# Mutating a helical minibinder against a mycobacterial response regulator

The target is a response regulator transcription factor from Mycobacterium sp.

Target sequence: LYAAAAEDAGAELARTDHPGEAIRHLNSAFDTYLQHEAITDARRVGRELRLLGVQRRIVRRPRPKTGWDSLTNSELKVVSLIAQGDSNRSVATQLHLSLYTVKNHVHNVFSKLGINSRAQLAQLMRGPG

Starting binder: SEEEKAELRREKRRLRRQDQRLHAAYQAKEQAGTATEEDDREDDREWWRISARIMEVERKLNQ

Folding the sequences together gives this model.
């Protein structure tokens, strides 16, 4: 839904001769649609970007199997809360997910990141210092 | 060796069963309305212990 708002803003900016801002909003919408596998919507936004001189391809590539780039949006939300010290139950309540779903997300996230504890996650998320 | 991997796979199955039993035990308390904050913490702590071992076994099987 928020991708549709970004798409609408971008289209309006393109119609009113603000192509730089239009491109920013349309790229954001395109990325979000791809992330949620809304290919028809991504294709529509891609056509608008092309009219502004920006080529975006819809390439169906496997998601990376490991690392931060392999995490879904849901997994990123879960890992953020776990890093703050929330229990699996607290995460489930805050995200309106079942406890089972949260446990699966945490397992998958930690497997993808190659860690097995909250302490290791905190280490990964701290900057230098 | 193939024998070491077979033992790791058996351990993984045992750990998965422990995980399932842990989840069922907590879910029963939640459904009965008797789950306490202490039950949450115990479930969380036990789950992390089991999950950490499962992840280690998975790493060894992928070597």
């Amino acid at each position: 839904l928020y991708a549709a708002a970004a798409e609408d803003a971008g289209a309006e900016l393109a119609r009113t001769d603000h192509p730089g801002e239009a491109i920013r909003h349309l790229n954001s919408a395109f990325d979000t649609y791809l992330q949620h596998e809304a290919i028809t919507d991504a294709r529509r936004v891609g056509r608008e970007l092309r009219l502004l001189g920006v080529q975006r391809r819809i390439v169906r590539r496997p998601r990376p199997k490991t690392g931060w780039d392999s995490l879904t949006n849901s997994e990123l939300k879960v890992v953020s809360l776990i890093a703050q010290g929330d229990s699996n139950r607290s995460v489930a309540t805050q995200l309106h997910l079942s406890l089972y779903t949260v446990k699966n997300h945490v397992h998958n996230v930690f497997s993808k990141l190659g860690i097995n504890s909250r302490a290791q996650l905190a280490q990964l998320m701290r900057g230098p210092g | 060796s193939e024998e070491e991997k077979a033992e790791l796979r058996r351990e993984k199955r045992r750990l998965r069963r422990q995980d399932q039993r842990l989840h069922a035990a907590y879910q029963a308390k939640e459904q009965a309305g008797t789950a306490t904050e202490e039950d949450d913490r115990e479930d969380d702590r036990e789950w992390w212990r089991i999950s950490a071992r499962i992840m280690e076994v998975e790493r060894k099987l992928n070597q």

All structures and outcomes here are computed predictions, and none has been checked by experiment.

## 1. Y26F/D43G/E58D

The starting binder was the first template, the design to mutate and compare against. Its Y26 (helix 1) lay against target L99, while D43 and E58 (helix 2) formed a salt bridge with target K103 and a hydrogen bond with target H107, respectively. The modelled interaction got much weaker. No reliable pose emerged, and the three effects could not be separated.

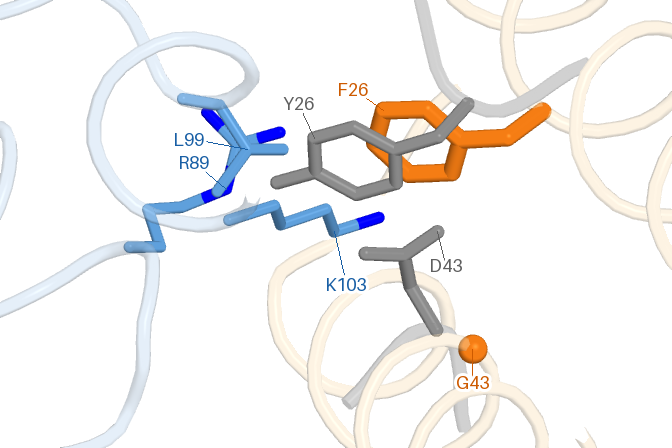
Y26F/D43G near target R89, L99 and K103, with old side chains gray, new ones orange and target residues blue. Each close-up shows one of several predicted models, with close polar atoms joined by dashes; the description keeps to bonds found in a majority of the models.

## 2. K12L/S51G

Binder K12 had no consistent partner, and S51, on helix 2, hydrogen-bonded to target H107. This mutant came out far behind in the prediction, without a dependable pose. Glycine removes the hydroxyl and may also have loosened the helix.

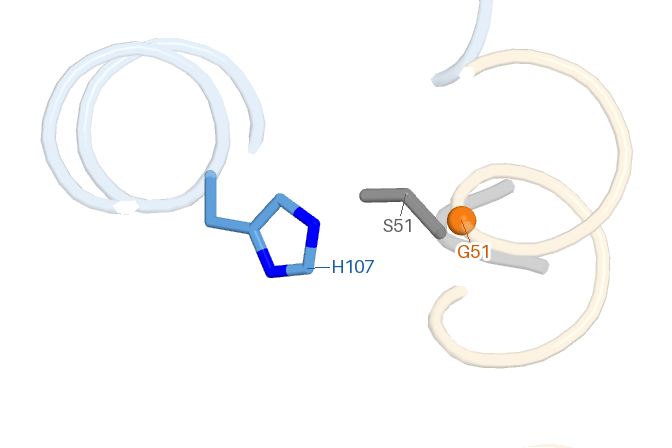
S51G beside target H107.

## 3. W47D/W48N

On helix 2, W47 covered target K103, V106 and H107, and W48 met target I82, V106, F110, S117 and R118. Predicted binding fell sharply. The binder could not be placed reliably, probably because small polar groups cannot replace so much nonpolar packing.

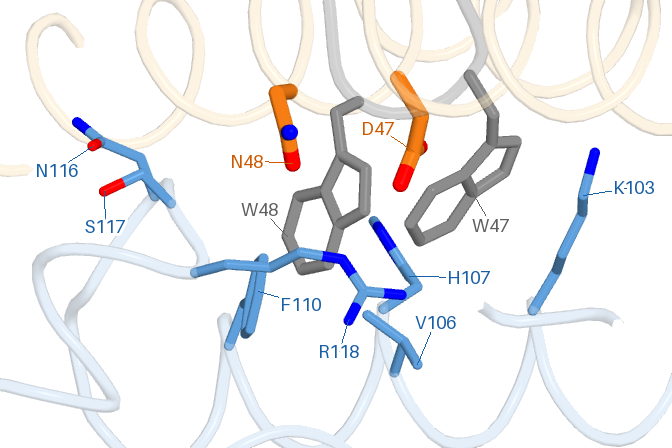
W47D/W48N facing target K103, V106, H107, F110 and R118.

## 4. E58V

Valine replaced the glutamate that hydrogen-bonded to target H107. The change was predicted to diminish binding greatly and left the pose uncertain. Losing the bond may have mattered in this template, as may valine's poor fit to helices.

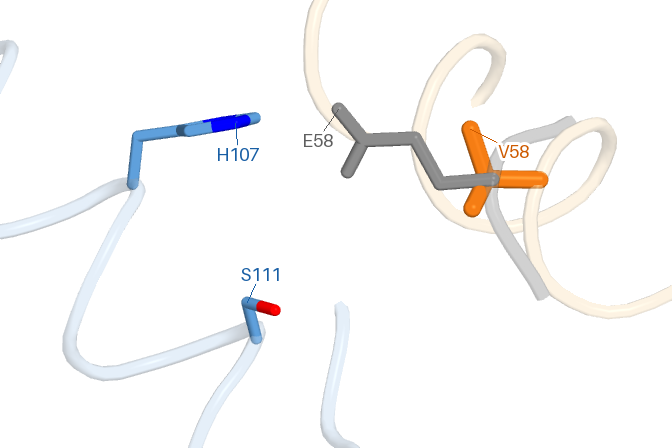
E58V near target H107 and S111.

## 5. W48Y/M55I

Binder W48 occupied the patch around target V106 and F110, and M55, further along helix 2, touched target H107, F110 and N116. The modelled interaction got much stronger, and this became the template.

Y48 gave up target I82 and S117, kept V106, F110 and R118, and added packing and a hydrogen bond with N88. I55 retained methionine's partners. A ring with a polar tip plausibly suits this polar-edged hydrophobic patch, though neither mutation was tested alone.

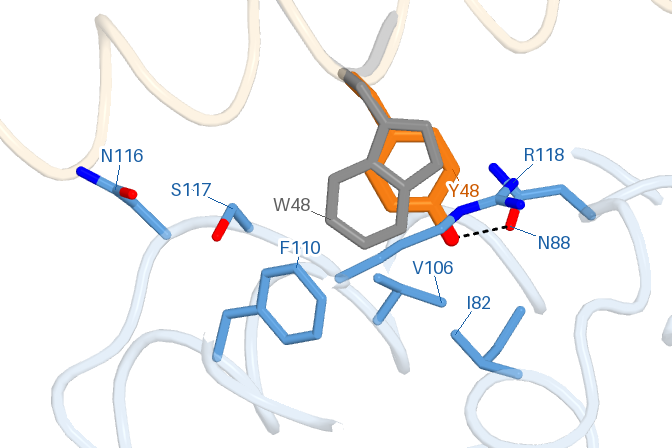
W48Y among target I82, N88, V106, F110 and R118.

## 6. W47F/E58S

Binder W47 rested on target K103, V106 and H107, while E58 now only grazed H107. The prediction was essentially unchanged, so the template stayed.

F47 kept target K103 and V106, and S58 had no lasting contact. Elsewhere, binder H23 gained target L99 and a hydrogen bond to K103, while binder I55 lost target N116. Gains and losses may have cancelled.

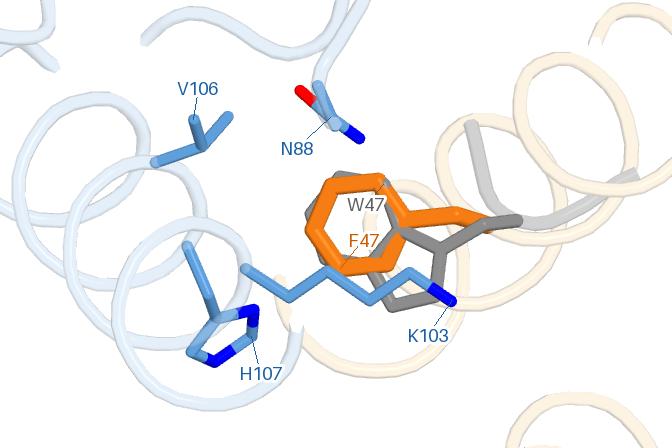
W47F near target N88, K103, V106 and H107.

## 7. D43E/A52T/E58Q

Along helix 2, D43 paired with target K103, A52 touched target N116, and E58 brushed target H107. The mutant finished far behind in the prediction. With no trustworthy pose, the cause is unclear, but keeping the negative charge at 43 was not enough.

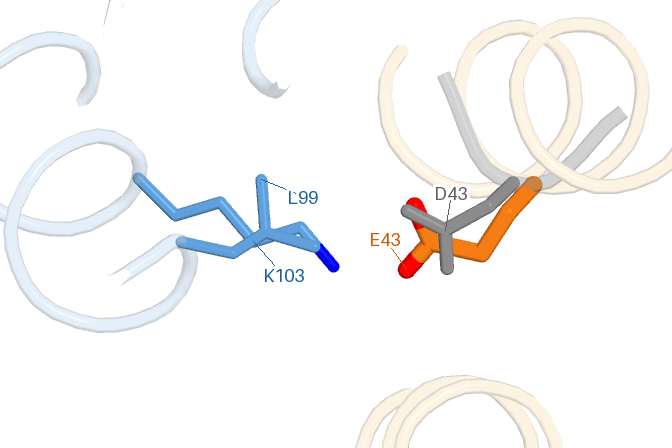
D43E overlaid on the template's pose, near target L99 and K103.

## 8. D43Q/S51Y/R59S

Binder D43 bridged to target K103 and S51 bonded to target H107, whereas R59 had no regular partner. Predicted binding dropped steeply, and no convincing pose remained. The lost charge or tyrosine's bulk could be responsible.

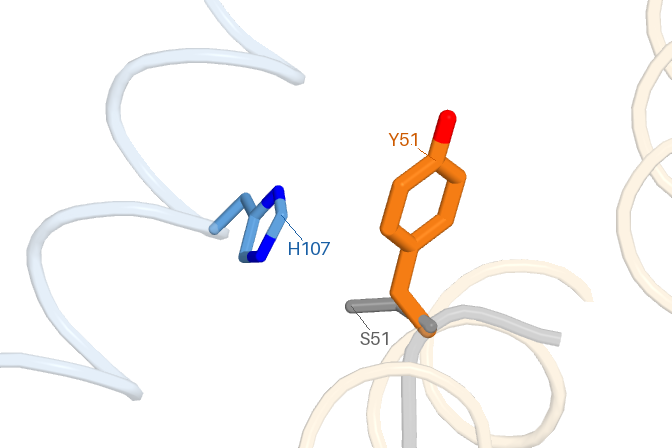
S51Y beside target H107.

## 9. D40V

D40, on helix 2, leaned on target R89 without forming a salt bridge. Valine was predicted to boost binding and was carried forward.

V40 still touched target R89, binder E30 gained packing on that arginine, and binder H23 picked up target L99. A nonpolar side chain may better match the hydrocarbon stretch of arginine.

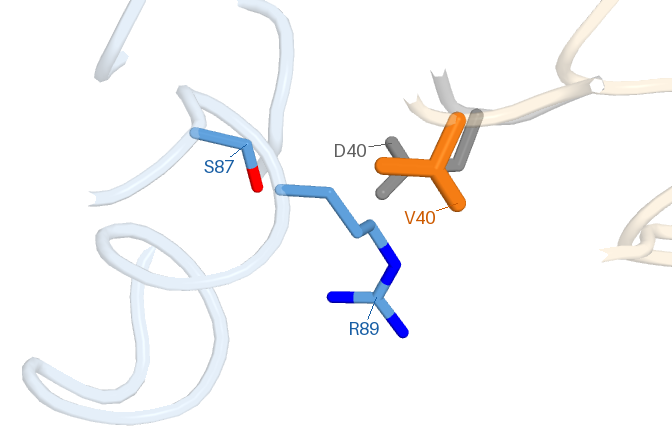
D40V next to target S87 and R89.

## 10. H23L/D44L

H23, on helix 1, contacted target L99 and Y100. Binder D44 touched target S87, hydrogen-bonded to the N88 backbone and formed a salt bridge with R118. The modelled interaction became far weaker, with no settled pose. Leucine cannot make either of D44's polar interactions, which likely contributed.

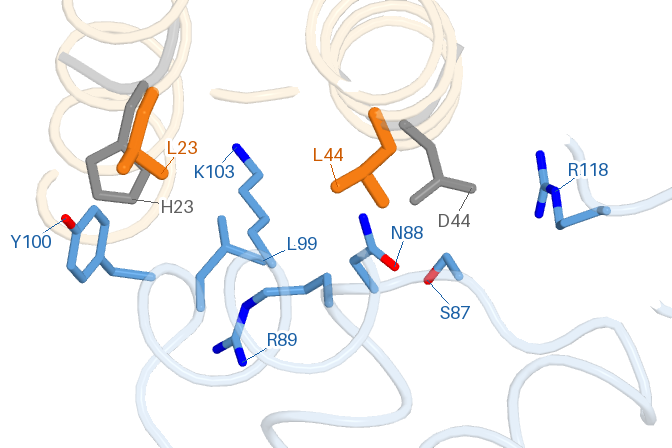
H23L/D44L overlaid on the template's pose, near target S87, N88, L99, Y100 and R118.

## 11. R16Q/W47F/S51L

Binder R16 made no stable contact, W47 lay across target K103, V106 and H107, and S51 hydrogen-bonded to that histidine. The mutant came out ahead in the prediction and became the template.

Q16 remained unengaged, F47 held target K103 and V106, and L51 nestled against target H107 and F110, although binder I54 lost its contact with H107. Since W47F had appeared in a neutral mutant, leucine's added hydrophobic packing is a plausible explanation, but it was not isolated.

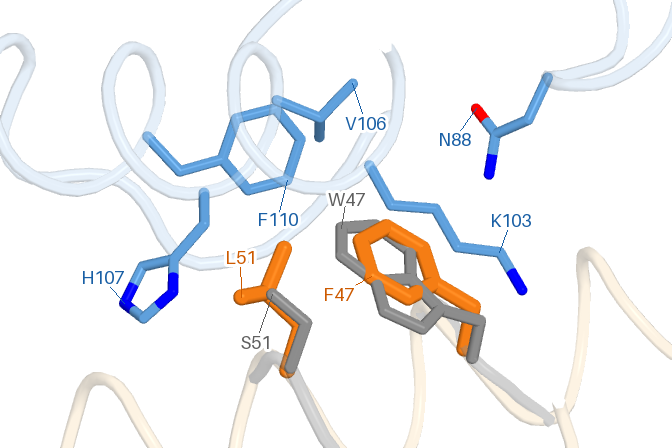
W47F/S51L facing target K103, V106, H107 and F110.

## 12. H23L/F47D/A52Y

Binder H23 touched target L99 and Y100 and hydrogen-bonded to K103. F47 sat on target K103 and V106, and A52 on target N116. Together the mutations were predicted to diminish binding severely.

L23 kept only target L99. D47 bonded to target N88 and paired with K103, as binder D19 now also did, while Y52 reached target F110, N116, S117 and the R118 backbone. However, binder Y26 lost target L99, and D43 lost its salt bridge. The new contacts apparently could not make up for those displaced.

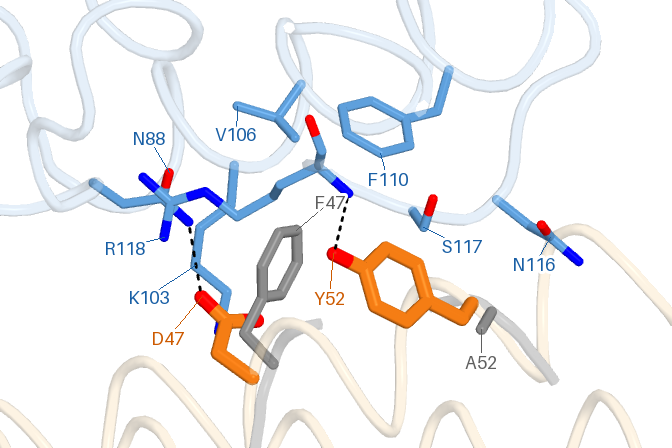
F47D/A52Y among target N88, K103, V106, F110, N116 and R118.

## 13. H23N/Y48L/I55M

Binder H23 engaged target L99, Y100 and K103; Y48 spanned target N88, V106, F110 and R118; and I55 met target F110 and N116. The modelled interaction weakened greatly.

N23 only skimmed its partners, L48 retained just target F110, and M55 matched isoleucine's contacts. Binder Y26 gained a hydrogen bond to target R89, which was probably outweighed by the losses at 23 and 48.

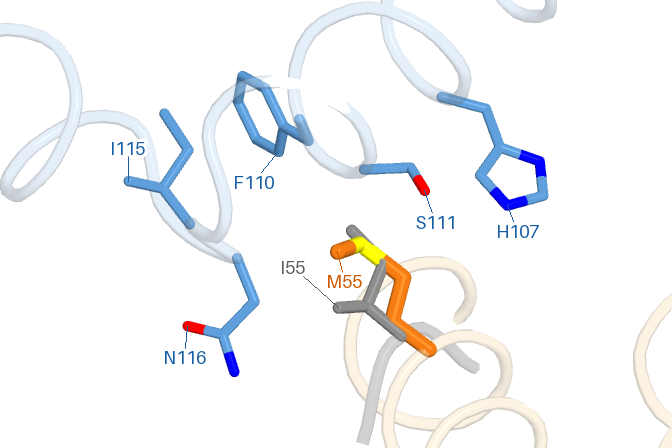
I55M near target H107, F110 and N116.

## 14. E30I/L51Y/I55L

E30, on helix 1, formed a salt bridge with target R89. L51 touched target H107 and F110, and I55 target F110 and N116. The prediction put this mutant far behind, with no credible pose. Both mutants carrying Y51 fared badly, hinting at crowding, but both also removed a salt bridge.

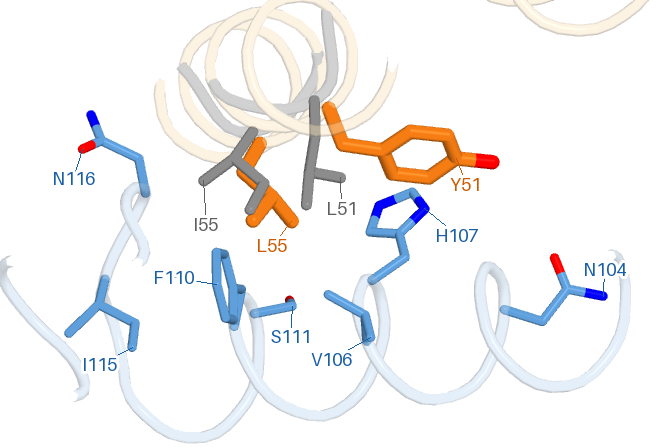
L51Y/I55L overlaid on the template's pose, near target H107, F110 and N116.

## 15. E30Q

The glutamate paired with target R89 became a neutral amide of similar size. Predicted binding was much weaker. Q30 held no persistent contact, suggesting that the charge itself secures this part of helix 1.

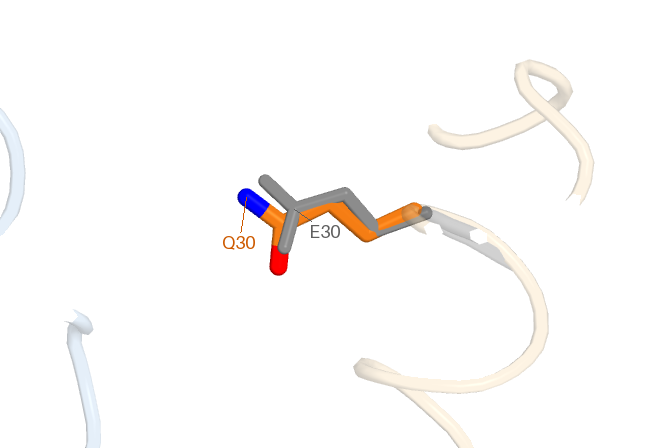
E30Q with the old binder overlaid on the new pose and no target residue close enough to draw.

## 16. Q27L

Q27, on helix 1, lightly brushed target R89 and L99. The mutant came out about level in the prediction and was not kept. L27 grazed only target L99, as might be expected of a peripheral position.

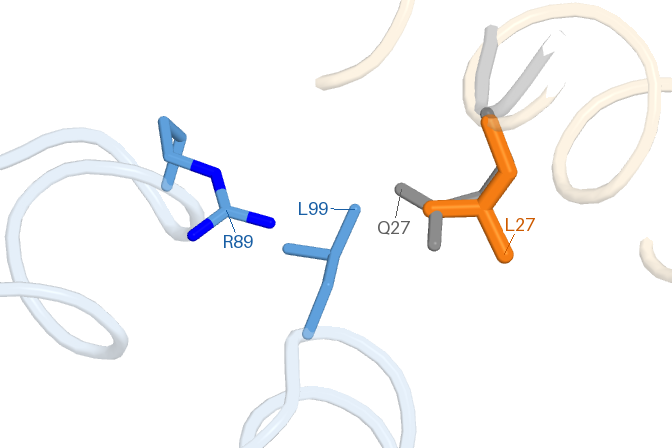
Q27L near target R89 and L99.

## 17. Y26D

Binder Y26 rested against target L99. With aspartate there, the modelled interaction got far weaker. D26 formed a salt bridge with target K103 while binder D43 lost its own, so the mutation seemingly sacrificed aromatic packing just to exchange one ion pair for another.

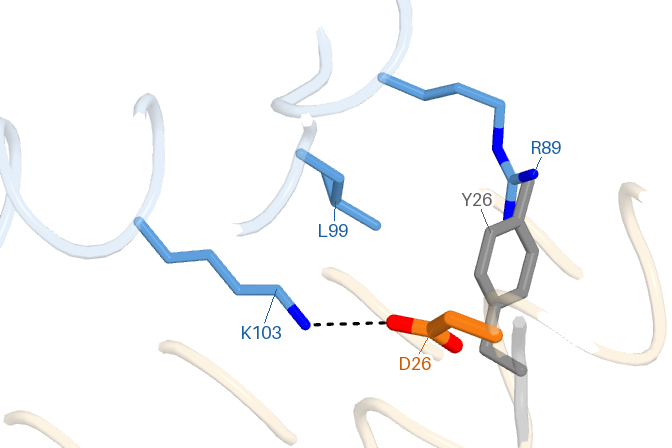
Y26D near target R89, L99 and K103.

## 18. D43K/Y48L

Binder D43 paired with target K103, and Y48 bonded to target N88 while covering V106, F110 and R118. The pair of mutations was predicted to diminish binding heavily, and the pose was unresolved. Lysine may repel target K103, and leucine lacks tyrosine's reach and hydroxyl.

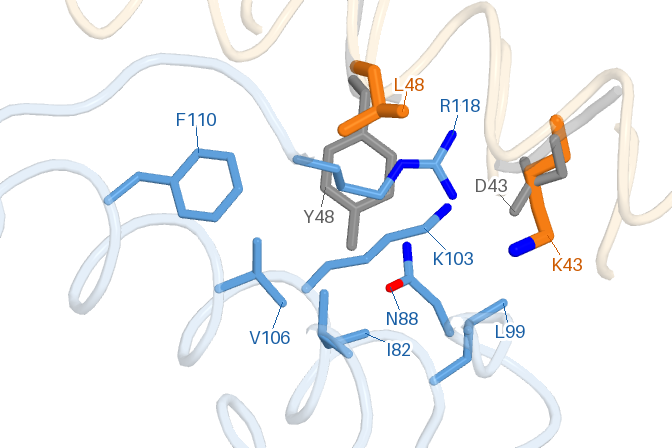
D43K/Y48L overlaid on the template's pose, near target N88, K103, V106, F110 and R118.

## 19. H23N/E30S/F47Q

Binder H23 contacted target L99, Y100 and K103, E30 paired with target R89, and F47 covered target K103 and V106. This mutant fell far behind in the prediction and had no reliable pose. Given E30Q, the lost charge could suffice to explain that.

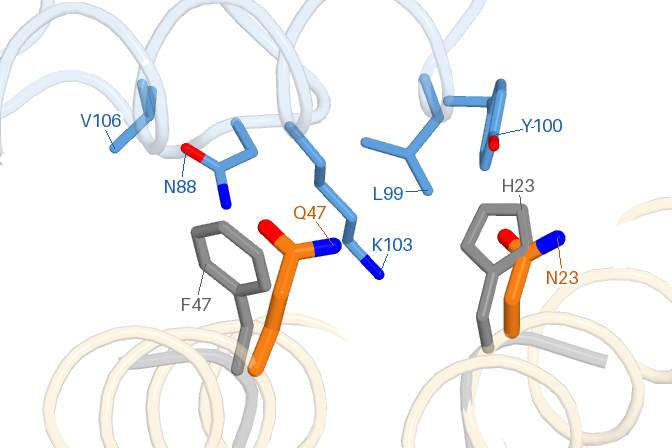
H23N/F47Q overlaid on the template's pose, near target L99, Y100, K103 and V106.

## What the predictions favor

The best design was mutant 11, far ahead of the start in predicted binding and carrying R16Q/D40V/W47F/W48Y/S51L/M55I.

Final binder: SEEEKAELRREKRRLQRQDQRLHAAYQAKEQAGTATEEDVREDDREFYRILARIIEVERKLNQ

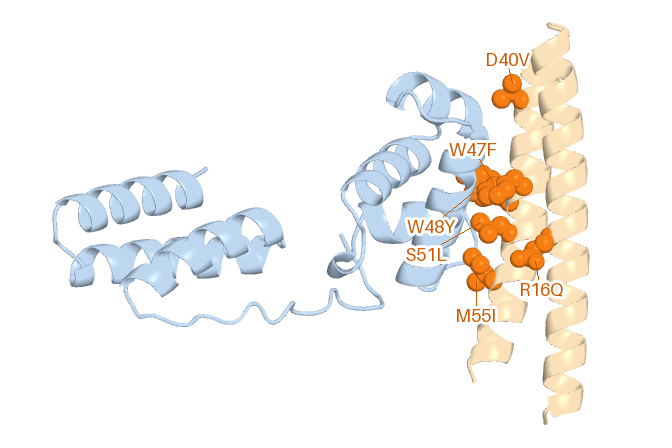
The final complex, with the target pale blue, the binder pale orange and side chains that differ from the start as orange spheres.

The predictions favor a largely hydrophobic face on helix 2 over target V106, H107 and F110: an aromatic at 47, tyrosine at 48 reaching target N88, and aliphatic side chains at 51 and 55. Alanine remained at 52, beside target N116. These preferences come from combined mutations, whereas valine's advantage over aspartate at 40 was seen alone.

Around that face, they favor acids opposite the target's basic residues: binder E30 with target R89, D43 with K103, and D44 with R118. The evidence is cleanest for E30. On helix 1, Y26 supplies a ring against target L99, and H23 engages target L99, Y100 and K103. Position 27 tolerated leucine. E58 hydrogen-bonds to target H107 in the final model; valine there was costly, though serine was tolerated alongside W47F in a later template.

The predictions argue against neutralizing the three bridging acids and against trading interface rings for small polar side chains, even where a new salt bridge forms. More tentatively, glycine or tyrosine at 51 and leucine at 48 are best avoided.